# Side-chain replacements in a minibinder against a HicA family toxin

The target was a HicA family addiction module toxin from unclassified Elusimicrobiota.

Target sequence: MRITPVKTSKIKKLLERHGWVKDRQNGSHIAYIKDNEPRPIIVIDESETDKWLVKQIMGRLNLSKHHFYQEIRKL

Starting binder sequence: QIIDLKVDADDEDEIIDAAASKVAKSFIKESNKTKLNFKVTDKSGKTAKLKGERFDKDIVAFSLKFPNGKKVHGSIFLNQ

Here is the predicted structure of the unmutated complex.
Amino acid sequence: MRITPVKTSKIKKLLERHGWVKDRQNGSHIAYIKDNEPRPIIVIDESETDKWLVKQIMGRLNLSKHHFYQEIRKL
Amino acid sequence: QIIDLKVDADDEDEIIDAAASKVAKSFIKESNKTKLNFKVTDKSGKTAKLKGERFDKDIVAFSLKFPNGKKVHGSIFLNQ
Repeated sequence: MRITPVKTSKIKKLLERHGWVKDRQNGSHIAYIKDNEPRPIIVIDESETDKWLVKQIMGRLNLSKHHFYQEIRKL
Repeated sequence: QIIDLKVDADDEDEIIDAAASKVAKSFIKESNKTKLNFKVTDKSGKTAKLKGERFDKDIVAFSLKFPNGKKVHGSIFLNQ
């Protein structure tokens, strides 16, 4: 309902602030990794990150919708 | 070659989640394949096109194109 696409540059900055580091890229797919996290977070190298992927990242970071967009607004 | 999938969903996010599970099973079964194409039919009979490609042995990158032209990208973890 209130989850909307987000500029991918802000998604990348958000991940970095939460300790995720770019590891590798295969085509448009960029893998971010973090110590003690066995699954990478995959970001699509496009101008905007779509709603479905935003929702997945929000869950991976354990952020509520409210806190997620508060952080996004500051980036 | 296109693999037919039926999903019991009609909301975009639910369609993606349901398709991801079945796509994972197909890639596990077809361990030699790096790319698989799917026709995803939702609960209402509408179809979307899913292209999957292995990012590595445990991760499949995908794109899903809905009938209205909207395209969604994501990833599927096979090791669950």

All structures and binding effects here are computational predictions, and none was measured experimentally.

## The binder's sheet

Following S75T, predicted binding to the target was greatly enhanced. On binder strand 5, threonine packed against target I42, as serine had. Its extra methyl group and preference for strands probably suited this nonpolar spot. Elsewhere, binder F55 also reached I42, binder D13 moved its salt bridge from target K51 to K55, binder D17 lost a hydrogen bond to target W52, and binder K70 came near the like-charged target K51. This candidate became the parent.

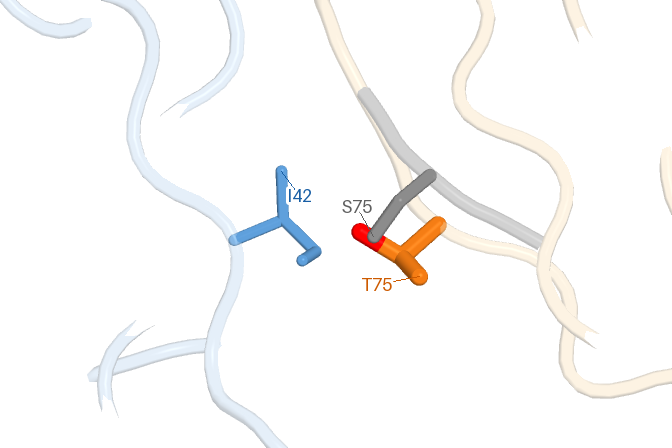
S75T beside target I42, with the old side chain in gray, the new one in orange and target residues in blue. These views use one predicted model apiece and draw its polar contacts as dashes; a bond that most other predictions lack is treated as absent in the text.

The next candidate carried D56E. The predicted outcome was a loss of affinity. Both acids, on binder strand 3, formed a salt bridge with target R24, so the contacts did not explain the loss. The longer glutamate may have been more costly to hold in place. D56 was kept.

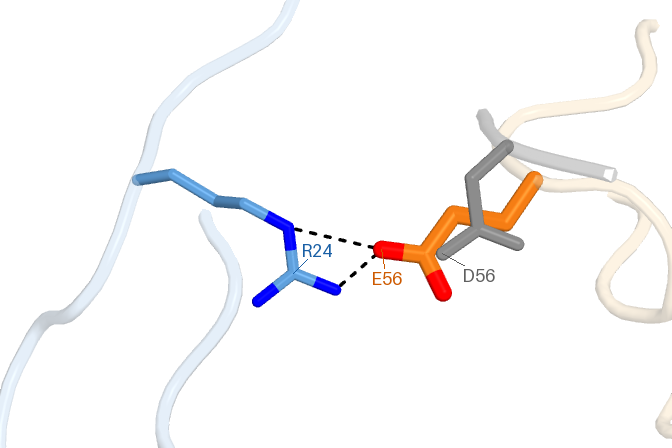
D56E with target R24.

Consider F62L with F77W. Relative to the parent, predicted affinity was sharply lowered. Neither residue at binder position 62 touched the target steadily. On strand 5, F77 had packed against target R39 and P40, whereas tryptophan kept only R39. The backbone of binder T75 gained a hydrogen bond to target Q56, but the D13 salt bridge to target K55 disappeared. The larger ring may have fitted poorly, or leucine may have unsettled the binder's fold. Neither was retained.

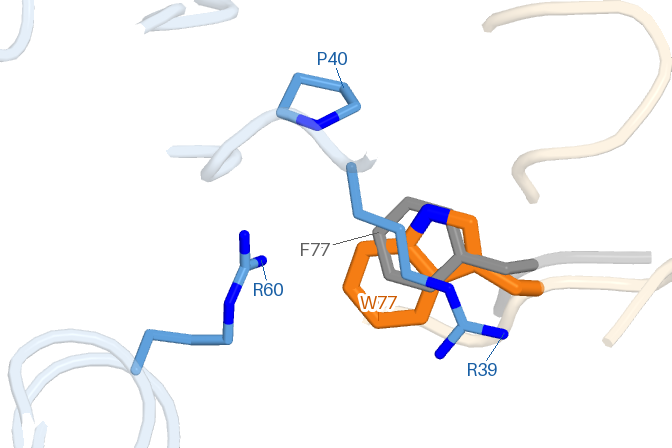
F77W with target R39, P40 and R60.

The binder bearing F77Y alone was predicted to stick to the target less well than the parent. Tyrosine kept the packing on target R39 and added hydrogen bonds to target R60 and the P40 backbone, and the T75 backbone again bonded to target Q56. Packing on P40 was lost, however. The new bonds may not have repaid that loss and the cost of stripping water from a hydroxyl group. The parent stood.

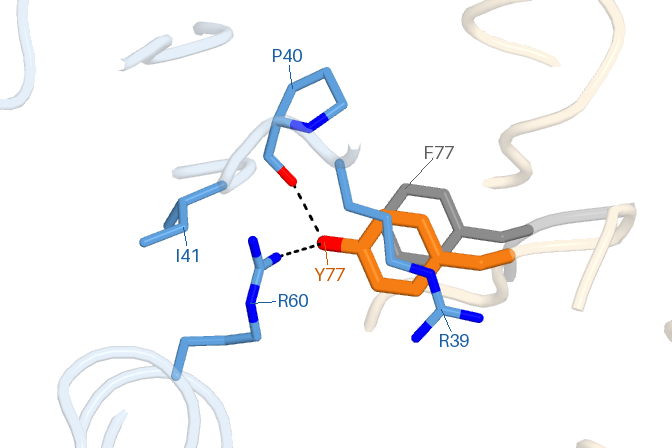
F77Y with target R39, P40, I41 and R60.

## Around target W52 and the R39 loop

Following V72K and H73N, predicted binding was greatly reduced. In the parent's strand 5, V72 packed on target D50 and W52, while H73 packed on target I44 and hydrogen-bonded to D50 through both backbone and side chain. The candidate could not be placed reliably on the target, leaving its contacts unknown. Giving up a nonpolar side chain and a ring together plausibly undermined this edge of the sheet, and the pair was dropped.

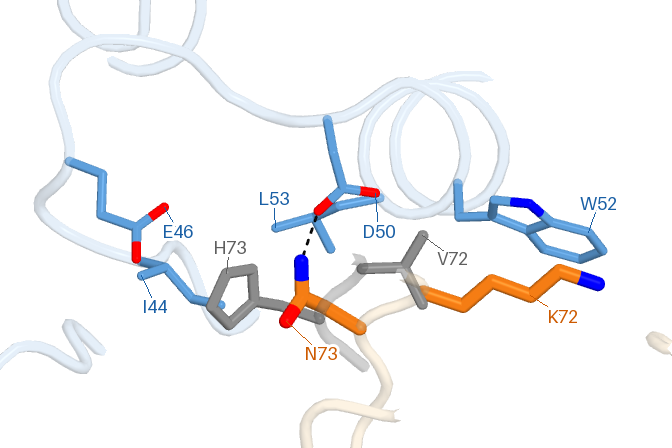
V72K and H73N with target I44, E46, D50, W52 and L53.

For I16M, the predicted outcome was a large loss of affinity. Methionine in binder helix 1 still packed against target W52, so the contacts offered no clear cause. The branched, less flexible isoleucine may have presented a firmer surface to the indole ring. I16 stayed.

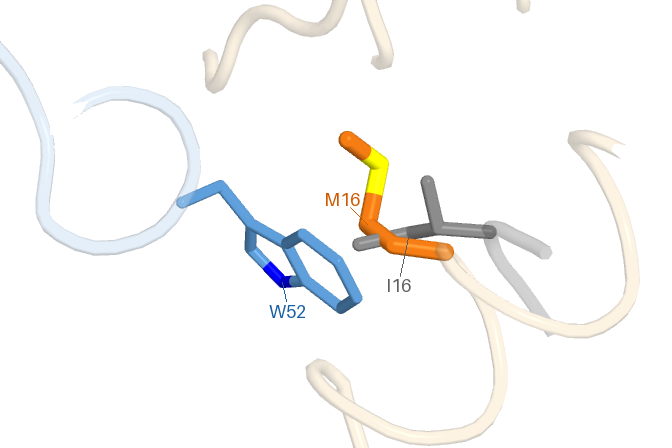
I16M with target W52.

Consider A20E together with F77Y. Predicted affinity rose above the parent's. In helix 1, A20 had made no lasting target contact, but glutamate packed on target W52 and hydrogen-bonded to W52 and Q56. Y77 made the same contacts as before. The H73 backbone paired with that of target L53, the T75 backbone bonded to target Q56, and D13 lost its bridge to target K55. Because F77Y alone had fared worse on this parent, the gain pointed to A20E, whose length and carboxylate apparently reached hydrogen-bond donors that alanine could not. Both replacements entered the new parent.

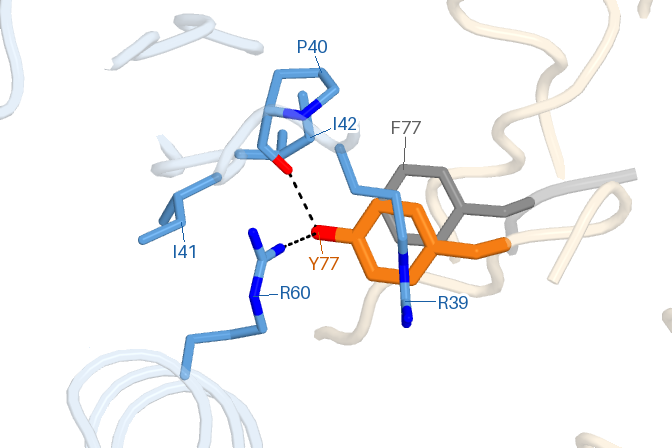
F77Y with target R39, P40, I41, I42 and R60.

The binder bearing E20Q and Y77I was expected to hold the target far more weakly than the parent. Glutamine, though close to glutamate in size, kept no steady contact with target W52 or Q56, suggesting that the charged hydrogen-bond acceptor mattered. Isoleucine packed on target R39 but had no hydroxyl for P40 or R60. The backbone bond between binder H73 and target L53 also went. The blame could not be divided, and both replacements were discarded.

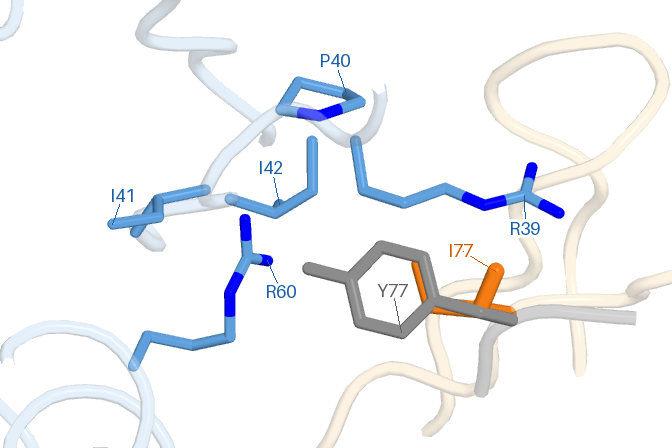
Y77I with target R39, P40, I41, I42 and R60.

Following E20V and Y77E, modelled binding was greatly reduced, and no dependable binding arrangement emerged. Valine could not supply E20's hydrogen bonds to target W52 and Q56. Glutamate at binder position 77 might have seemed a match for target R39 and R60, but it lacked the ring that had rested on R39. The parent was unchanged.

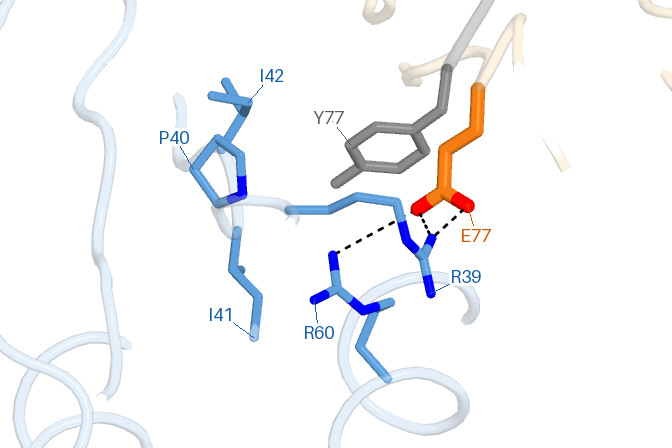
Y77E with target R39, P40, I41, I42 and R60.

## The target's strand face and D50 loop

Another candidate combined I16L and F55N. The prediction was a large loss of affinity, with the binder's position left uncertain. Binder I16 had lain against target W52, and F55 on strand 3 had covered target R24, N26, H29, A31 and I42. A small polar amide seemed unlikely to cover that broad patch, although leucine's different branching could also have contributed. Neither was carried forward.

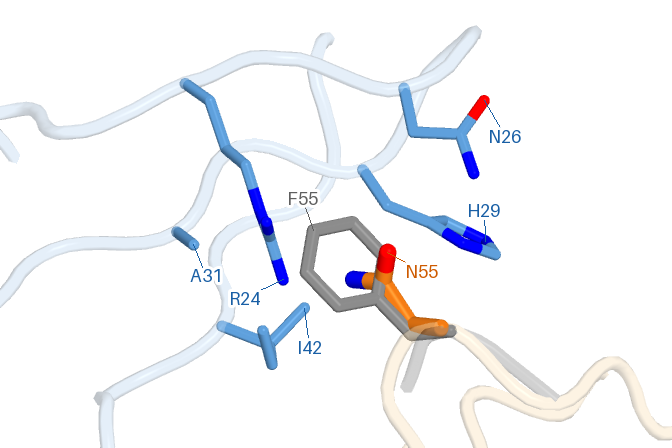
F55N with target R24, N26, H29, A31 and I42.

Consider K71N with T75V, both on binder strand 5. Predicted affinity fell far below the parent's. Position 71 only grazed target D50 in either form, and valine kept threonine's packing on target I42 and backbone bond to Q56. The losses lay elsewhere: binder E20's bond to target W52, V72's packing on target D50 and H73's backbone bond to target L53. Removing the hydroxyl or the lysine may have shifted the strand. K71 and T75 remained.

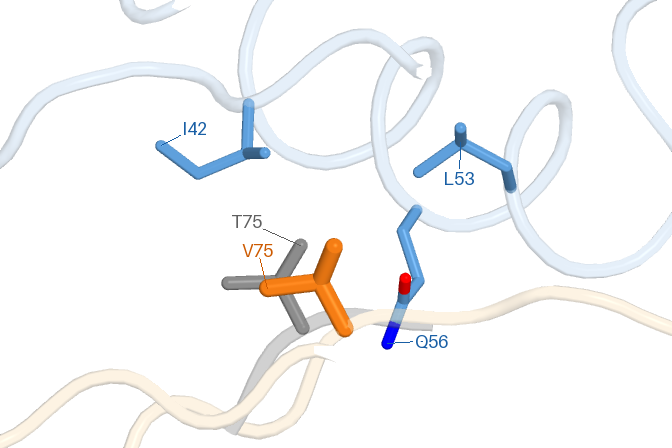
T75V with target I42, L53 and Q56.

The binder bearing V72D was predicted to bind much worse than the parent. Aspartate still touched target W52 and gained hydrogen bonds to the backbone of target K51 and W52, but no longer packed on D50. Binder D17 and F62 made new contacts with W52, while binder D13 lost its packing there and E20 lost its bonds to W52 and Q56. A charge in place of valine, close to the acidic D50, apparently rearranged this region for the worse. V72 was kept.

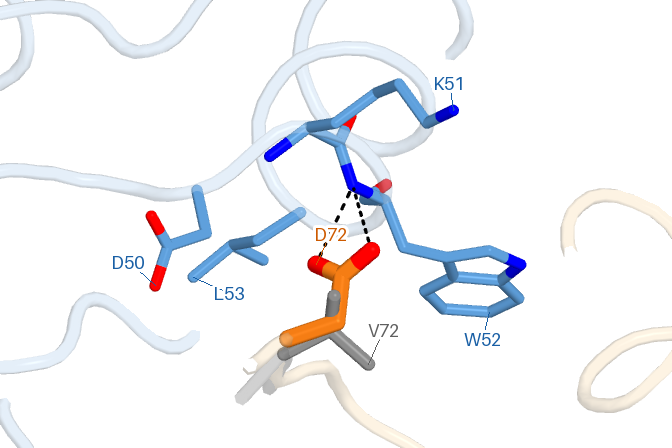
V72D with target D50, K51, W52 and L53.

Following I16H and F55A, predicted binding was greatly reduced, and the model settled on no trustworthy placement. Histidine put a polar ring where isoleucine had met target W52, and alanine removed the ring spanning the target's strand face. Either could have been responsible, and the parent was retained.

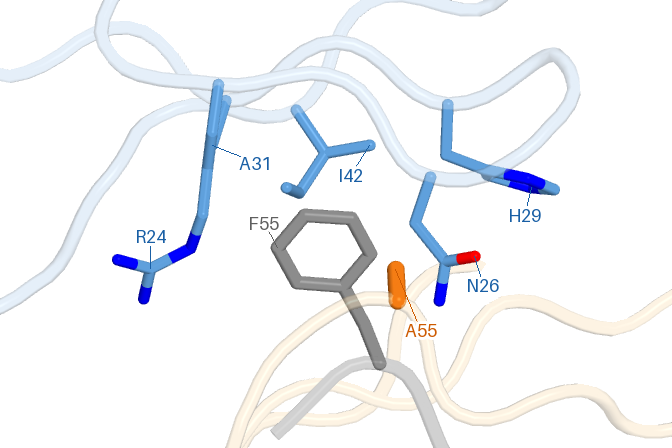
F55A with target R24, N26, H29, A31 and I42.

For H73S, the predicted outcome was a large drop in affinity. Serine preserved the hydrogen bonds to target D50 and L53 but lost the packing on I44. Binder E20's bonds to target W52 and Q56 and binder V72's packing on D50 also disappeared. The histidine ring therefore seemed to provide support that hydrogen bonding alone could not, and H73 stayed.

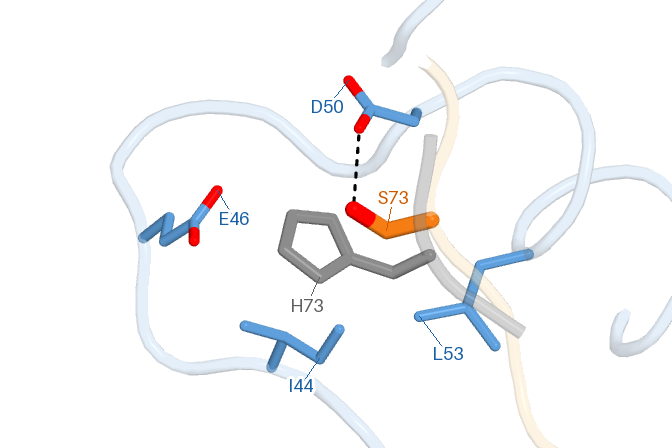
H73S with target I44, E46, D50 and L53.

## Helix 1 and the patch at target H29

Consider D17E with A61V. Relative to the parent, predicted affinity was raised. In binder helix 1, glutamate kept aspartate's packing on target W52 and added a salt bridge to target K55. On strand 4, valine kept alanine's contact with target H29 and extended to I42. Each modest enlargement reached a chemically suitable partner, though neither was tested alone. This candidate became the parent.

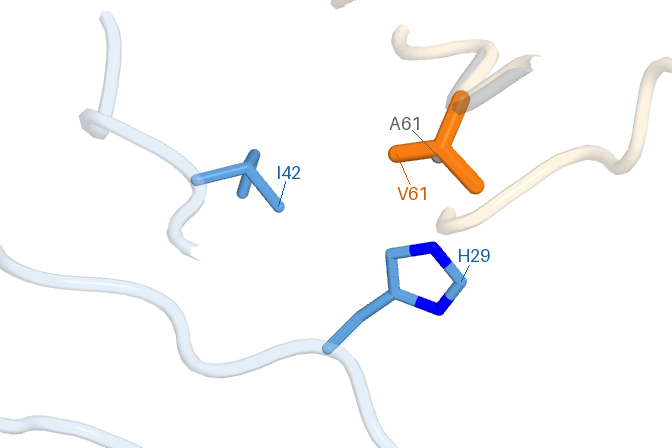
A61V with target H29 and I42.

The binder bearing E20F and F55V was predicted to stick far less well than the parent. Phenylalanine packed on target W52 but could not hydrogen-bond to it or to Q56. Valine only brushed target R24 and H29, leaving most of F55's patch uncovered. The salt bridges from binder E12 to target K51 and from binder D56 to target R24 were lost, as was H73's backbone bond to target L53. Both sites probably suffered, and the pair was set aside.

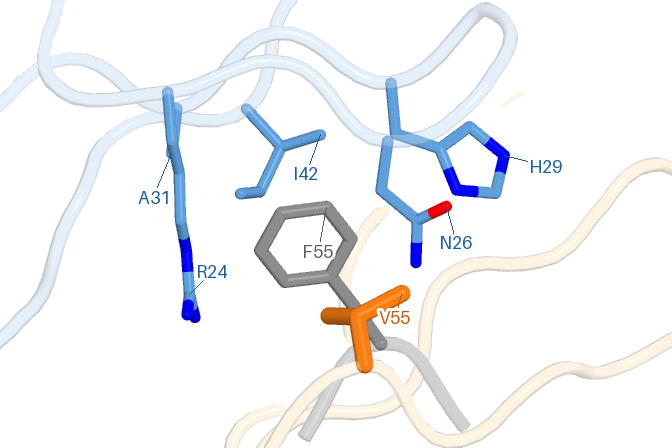
F55V with target R24, N26, H29, A31 and I42.

## The resulting interface

The best design carried D17E, A20E, A61V, S75T and F77Y. Its interface was modelled with confidence, and it was predicted to bind far better than the starting binder.

Final binder sequence: QIIDLKVDADDEDEIIEAAESKVAKSFIKESNKTKLNFKVTDKSGKTAKLKGERFDKDIVVFSLKFPNGKKVHGTIYLNQ

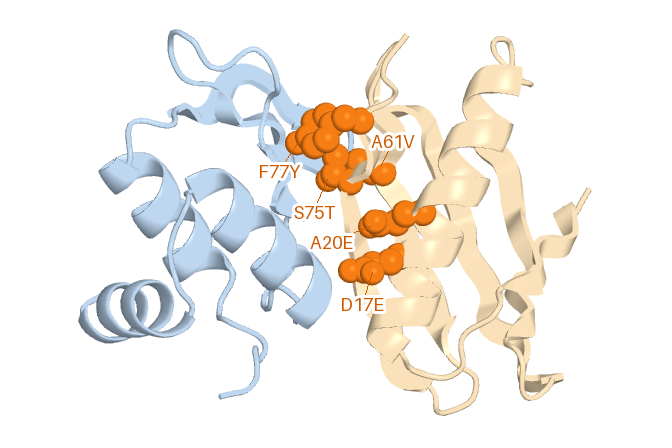
The whole final complex, with the target in pale blue, the binder in pale orange and side chains that differ from the start as orange spheres.

Around target W52, the predictions favored branched nonpolar side chains at binder I16 and V72, with a glutamate at position 20 bonding to target W52 and Q56. Binder acids E12, D13 and E17 met target K51 and K55, and the short acid D56 suited target R24.

On the target's strand face, the favored design placed the broad ring of F55 across R24, N26, H29, A31 and I42, with the compact V61 and T75 also against I42. Binder H73 combined ring packing on target I44 with hydrogen bonds to D50 and L53. Position 77 held an aromatic ring against target R39, although tyrosine alone was not an improvement on phenylalanine.

The predictions argued against methionine at binder position 16, glutamate at 56, charge at 72 and loss of the ring at 73. Shrinking F55, replacing E20 and putting tryptophan or a nonaromatic residue at 77 also fared poorly, though only in paired replacements. Added hydrogen bonds were no guarantee of better predicted binding when existing packing was lost.